The surface that this nanobody covers is mostly helical, a patch of aromatic and aliphatic side chains interspersed with glutamates and lysines. It belongs to the PABC domain of the cytoplasmic and nuclear polyadenylate-binding protein of Schizosaccharomyces pombe. Binding has not been measured; every structure and outcome here is a computed prediction.

Target sequence: PERFTAADLAAVPEESRKQVLGELLYPKVFVREEKLSGKITGMLLEMPNSELLELLEDDSALNERVNEAIGVLQEFVD

Starting nanobody: QVQLVESGGALVQPGGSLRLSCAASGFIFRISSMRWYRQAPGKEREWVAGIMAGSSIIKYEDSVKGRFTISRDDARNTVYLQMNSLKPEDTAVYYCAKLNFTYGEPRELYWGQGTQVTVSS

Structure prediction before any mutation:
Amino acid sequence: PERFTAADLAAVPEESRKQVLGELLYPKVFVREEKLSGKITGMLLEMPNSELLELLEDDSALNERVNEAIGVLQEFVD
Amino acid sequence: QVQLVESGGALVQPGGSLRLSCAASGFIFRISSMRWYRQAPGKEREWVAGIMAGSSIIKYEDSVKGRFTISRDDARNTVYLQMNSLKPEDTAVYYCAKLNFTYGEPRELYWGQGTQVTVSS
Repeated sequence: PERFTAADLAAVPEESRKQVLGELLYPKVFVREEKLSGKITGMLLEMPNSELLELLEDDSALNERVNEAIGVLQEFVD
Repeated sequence: QVQLVESGGALVQPGGSLRLSCAASGFIFRISSMRWYRQAPGKEREWVAGIMAGSSIIKYEDSVKGRFTISRDDARNTVYLQMNSLKPEDTAVYYCAKLNFTYGEPRELYWGQGTQVTVSS
């Protein structure tokens, strides 16, 4: 889909913003880590919304955060 | 509120075809990943197919690959499941679903009420 901006997110009710960001992040996480994509996306959503918007525009930064989340999960799951 | 309404289920002979529809409302459909599940009597609900936003990634359960096609129409807020070469084992209630990231575990799903597909001779 087309780019989703900070203005677009501001038009979303606050209680729905994490759901929107999760939907936007999920396909990008899925490409990198299919099996854990839902869990990783949920972990990323703990970050502030402004940082999540930056990750959506910076694949390298997103990949680093995904790798960090994978590392955390490997401490607790197989 | 998220609402998902499935339709198109019917009784069909083996080898036949059906097209299921899922009308969606209460969320921004064009950015959402959508899924189809099914549940046969006495069995657990199982994933059938999924489609990411913009039709970017499409995945199928192995037993339906080559027979079922998932698609979406973002202008109509609708996801479809075209089912060809239907077999008696495809008999089930079919559900449209989307992920819920708002409440705890991101694997919670919003569900439709389902549409019955029956394949029998």

Numbering runs sequentially along each chain, not by an antibody scheme. At the start, the binder's CDR1 lies around target E23, CDR2 rests on target F30, and CDR3 stretches from target Q19 to the helix bearing G38 and G42. Each trial makes replacements in the current lead, the best binder so far.

With N100K/Y103P in place, the binder is predicted to bind better than the starting design. Y103 has no steady partner, whereas P103 nestles against target K18, L45 and E46, and binder G104 gains a backbone-to-backbone hydrogen bond with target G42. Proline may fix a turn that fits here. Position 100 only grazes target Q19 either way, though its contribution cannot be separated. Both replacements are carried forward.

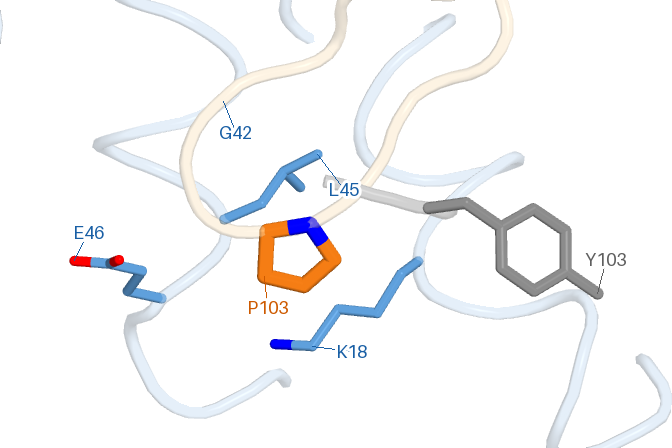
Y103P near target K18, G42, L45 and E46, with the old binder laid onto the new pose, the old side chain gray, the new orange and target residues blue. These views use one predicted model apiece and draw its polar contacts as dashes; a bond that most other predictions lack is treated as absent in the text.

The S33G/E105G/P106D variant is modelled to engage the target more strongly than the current lead. G33 keeps a backbone hydrogen bond to target E23 but sheds serine's contact with Y26. Position 105 gives up a salt bridge to target K39, while position 106 leaves its packing on G38 and G42 to lie against K39 and hydrogen-bond to its backbone. Aspartate may compensate for the departed glutamate. All three replacements are kept.

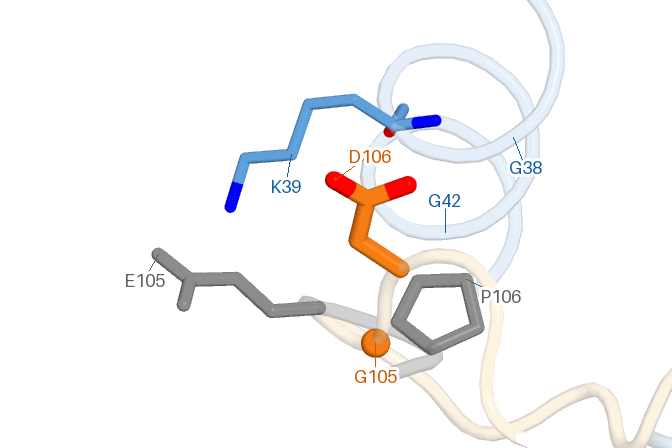
P106D and E105G beside target G38, K39 and G42.

The predicted effect of G105Y on binding is about neutral. Tyrosine, like glycine, only brushes target G38, K39 and G42, suggesting that the ring finds no pocket. The current lead stays.

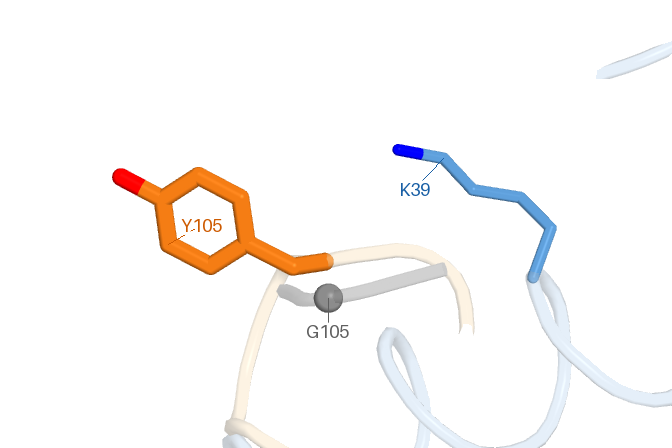
G105Y beside target K39.

Judged against the current lead, the F101Q variant's computed hold is far looser. F101 lies among target Q19, G22, E23, Y26, T41 and L45, with a backbone hydrogen bond to Q19. Glutamine loses Y26, T41 and L45, and the backbone bonds from binder positions 99 and 101 to Q19 both disappear. A flexible polar side chain apparently cannot fill the hollow between the helices as the ring does. Phenylalanine is retained.

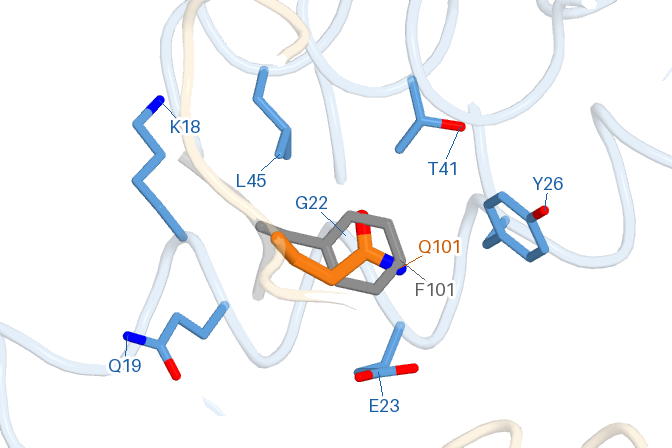
F101Q among target Q19, G22, E23, Y26, T41 and L45.

The expected effect of R35V/T102I on affinity is detrimental. Valine cannot make arginine's hydrogen bond to target Y26, and binder G33 loses its bond to target E23. Position 102 stays at the fringe of target G42 and L45, so the missing arginine is the likelier cause, though it is not tested alone. Neither replacement is kept.

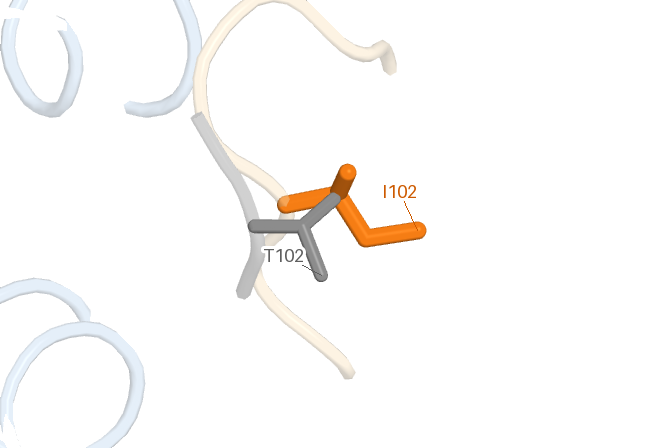
T102I, with no target residue near enough to be drawn.

With S32Y/K59F/L99N in place, the binder is predicted to bind far worse. Y32 exchanges serine's hydrogen bond to target E23 for one to Q19. F59 loses lysine's packing on target F30 and its salt bridge with E34, while N99 keeps the backbone bond to target Q19 but leaves Y26. Any of these losses could matter, and the variant is set aside.

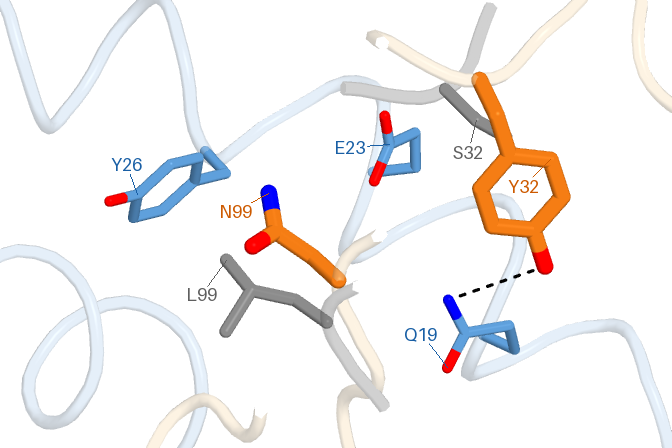
L99N and S32Y beside target Q19, E23 and Y26.

The R107E variant is modelled to engage the target slightly more strongly than the current lead. Arginine merely skims target G38, whereas glutamate settles against it and hydrogen-bonds to target Y26. A carboxylate is a good acceptor for a tyrosine hydroxyl, which may account for the small gain. E107 is carried forward.

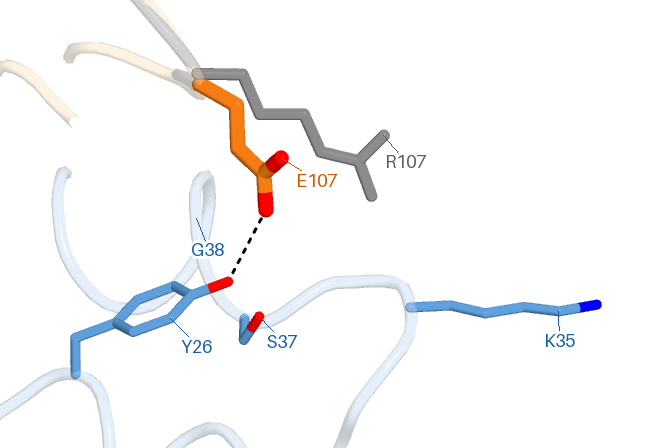
R107E beside target Y26, K35, S37 and G38.

The predicted effect of G33E/I57T/P103R on binding is detrimental. E33 presses on target Y26 and loses the backbone bond to E23, and the smaller T57 largely withdraws from target F30. R103 bonds to the backbone of target E46, but abandons L45 and brings positive charge close to K18. Crowding, lost packing and repulsion may all contribute. The current lead is unchanged.

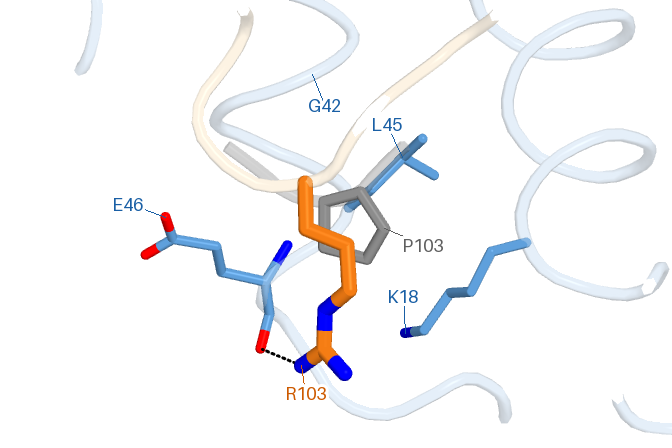
P103R beside target K18, G42, L45 and E46.

Against the current lead, the G33A variant's computed hold is looser. Alanine meets target Y26, and the backbone bond to E23 is lost. Binder M52 also leaves target P27, and binder D106 trades its contacts with target K39 for a salt bridge. Serine, glutamate and alanine all touch Y26 from this position, suggesting that even a small side chain hinders close approach. Glycine stays.

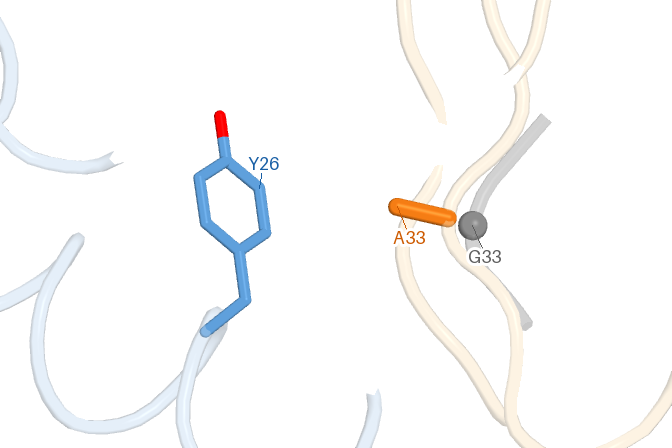
G33A beside target Y26.

No appreciable effect on affinity is expected from E107N. Glutamate's bond to target Y26 and packing on G38 give way to a hydrogen bond with the G38 backbone. One polar contact seems able to stand in for another, and the current lead keeps E107.

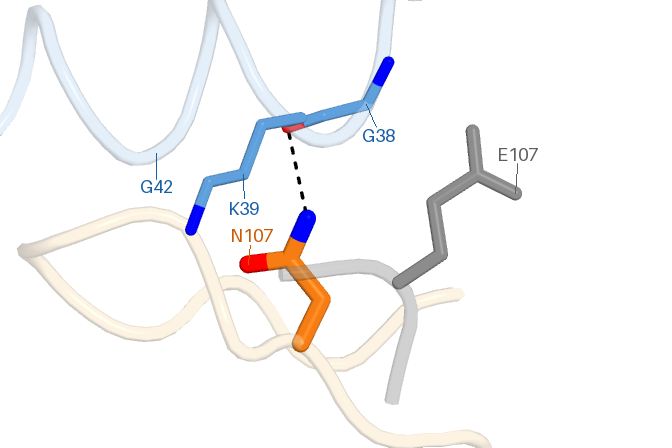
E107N near target G38, K39 and G42, with the old binder laid onto the new pose.

With G33A/L99I/P103R in place, the binder is predicted to bind worse. I99 preserves leucine's contacts with target Q19 and Y26. A33 again touches Y26, this time keeping its bond to target E23, while R103 retains target K18 and L45 but loses E46. Since G33A is unfavorable alone, the cost of the other two is uncertain. None is kept.

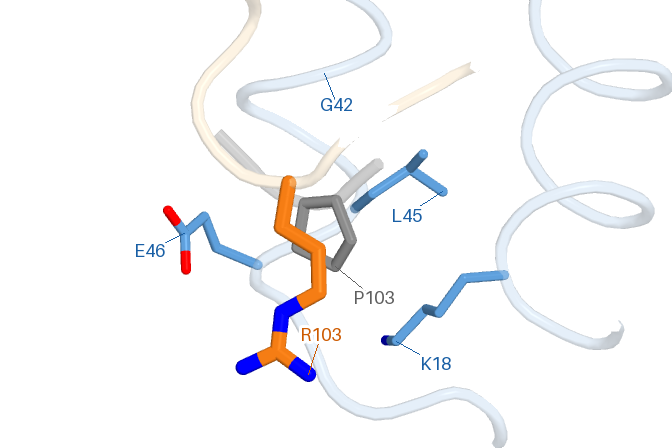
P103R with target K18, G42, L45 and E46.

The R35M/K100Y variant is modelled to engage the target far less strongly than the current lead. Y100 rests on target Q19, which lysine hardly reaches, but methionine loses the hydrogen bond to target Y26. As in the R35V trial, binder G33 loses its bond to target E23 and binder F101 slips from target L45. The repetition suggests that R35 helps seat both loops, although neither trial isolates it. The variant is dropped.

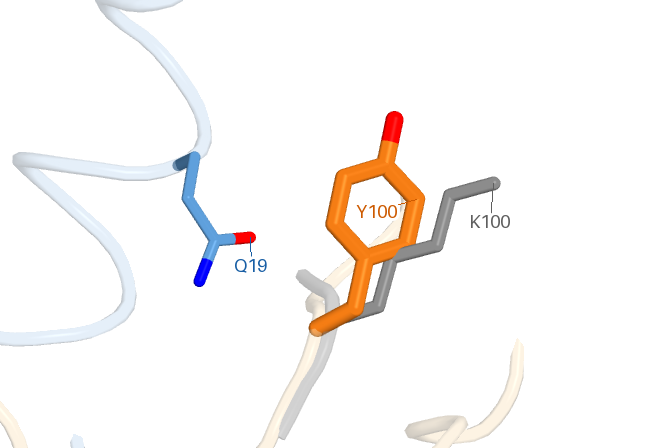
K100Y beside target Q19.

The predicted effect of S32K/L99H/P103K on binding is strongly detrimental. The original residues hydrogen-bond to target E23 and Q19 and cover Y26, K18, L45 and E46. The variant cannot be placed reliably on the target, so its contacts offer no explanation. The current lead stands.

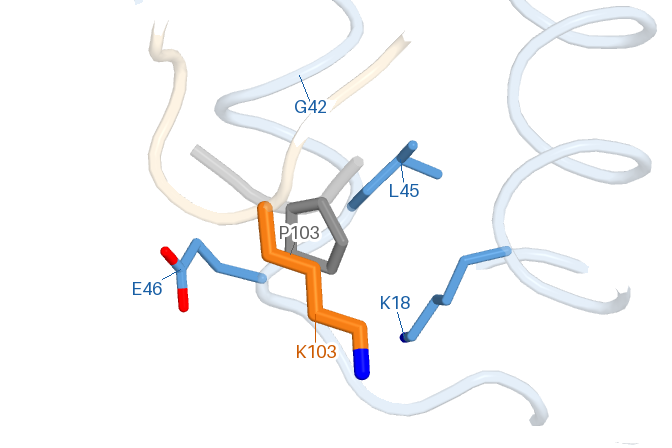
P103K with target K18, G42, L45 and E46.

Judged against the current lead, the I57G/L99P/P103R variant's computed hold is far looser. G57 has no side chain to lay on target F30, P99 loses target Y26, and R103 leaves target L45 and E46 while sitting near the like-charged K18. The backbone bond between binder G104 and target G42 also goes. Lost nonpolar packing across the site is a plausible cause, and the replacements are discarded.

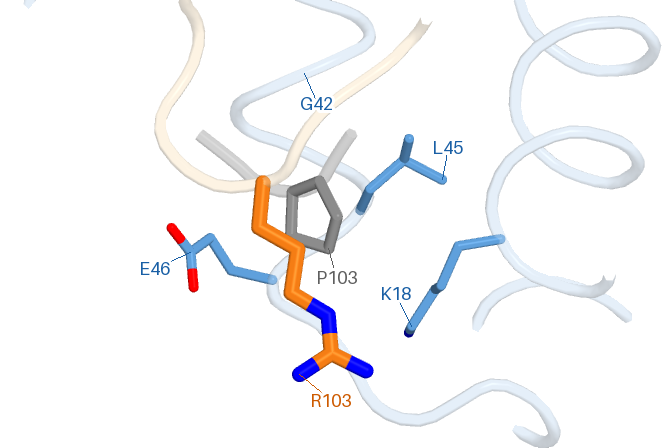
P103R near target K18, G42, L45 and E46.

The expected effect of S32H/P103T/E107L on affinity is severely detrimental. H32 and L107 touch target E23 and Y26, respectively, but without the former hydrogen bonds, and T103 keeps target L45 and E46 while losing K18. Simple contact may be a poor substitute for polar pairing, though the three effects cannot be separated. None is adopted.

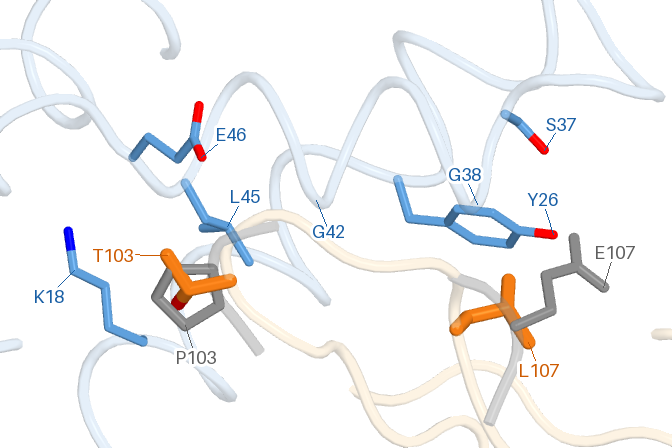
P103T and E107L with target K18, Y26, G38, L45 and E46.

With K98L/P103D in place, the binder is predicted to bind far worse. Leucine cannot form lysine's salt bridge with target E23, and aspartate would put an acid where proline meets target L45 and E46. No dependable structure emerges, so these remain chemical inferences. The variant is set aside.

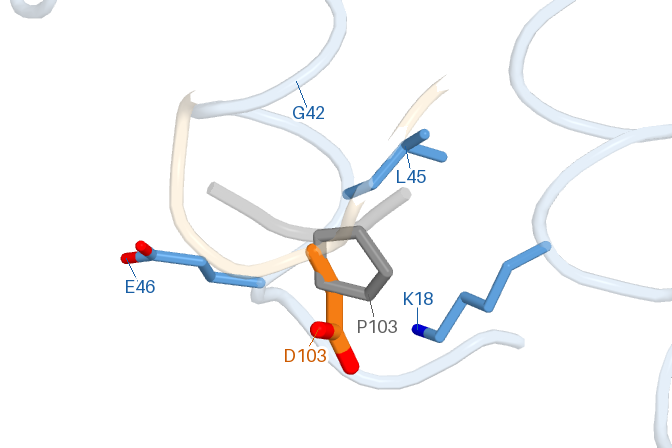
P103D with target K18, G42, L45 and E46.

The best design overall carries S33G/N100K/Y103P/E105G/P106D/R107E. It is predicted to bind far better than the start, and its interface is modelled with confidence.

Final nanobody: QVQLVESGGALVQPGGSLRLSCAASGFIFRISGMRWYRQAPGKEREWVAGIMAGSSIIKYEDSVKGRFTISRDDARNTVYLQMNSLKPEDTAVYYCAKLKFTPGGDEELYWGQGTQVTVSS

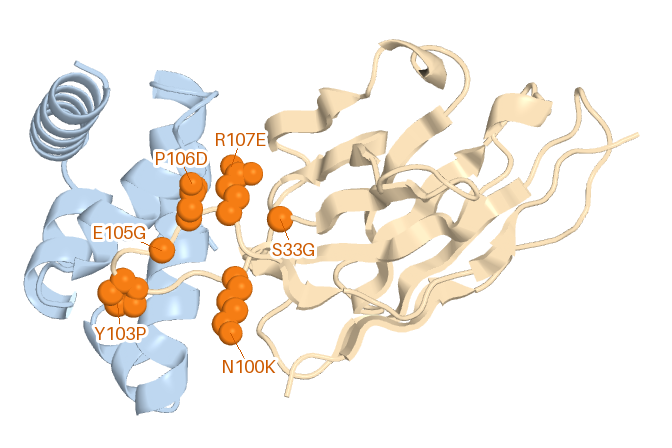
The whole final complex, with the target pale blue, the binder pale orange and side chains that differ from the start as orange spheres.

The predictions favor a binder with an aromatic ring at 101, lodged between the target's helices, and a proline at 103 against target K18, L45 and E46. Target E23 is best met by binder K98, a small hydrogen-bonding serine at 32 and the bare backbone of glycine at 33. Target Y26 takes nonpolar packing from binder M52 and L99 and hydrogen bonds from binder R35 and E107. Binder I57 and K59 cover target F30, with K59 also pairing with target E34, while binder D106 holds target K39.

There is latitude at binder position 105, where tyrosine does about as well as glycine, and at 107, where asparagine matches glutamate. The clearest things to avoid are a polar replacement for F101 and a side chain at 33. On the weaker evidence of combined replacements, the predictions also disfavor bulk at 32, charge at 103, loss of the basic residues at 35, 59 and 98, and loss of nonpolar packing at 57 and 99.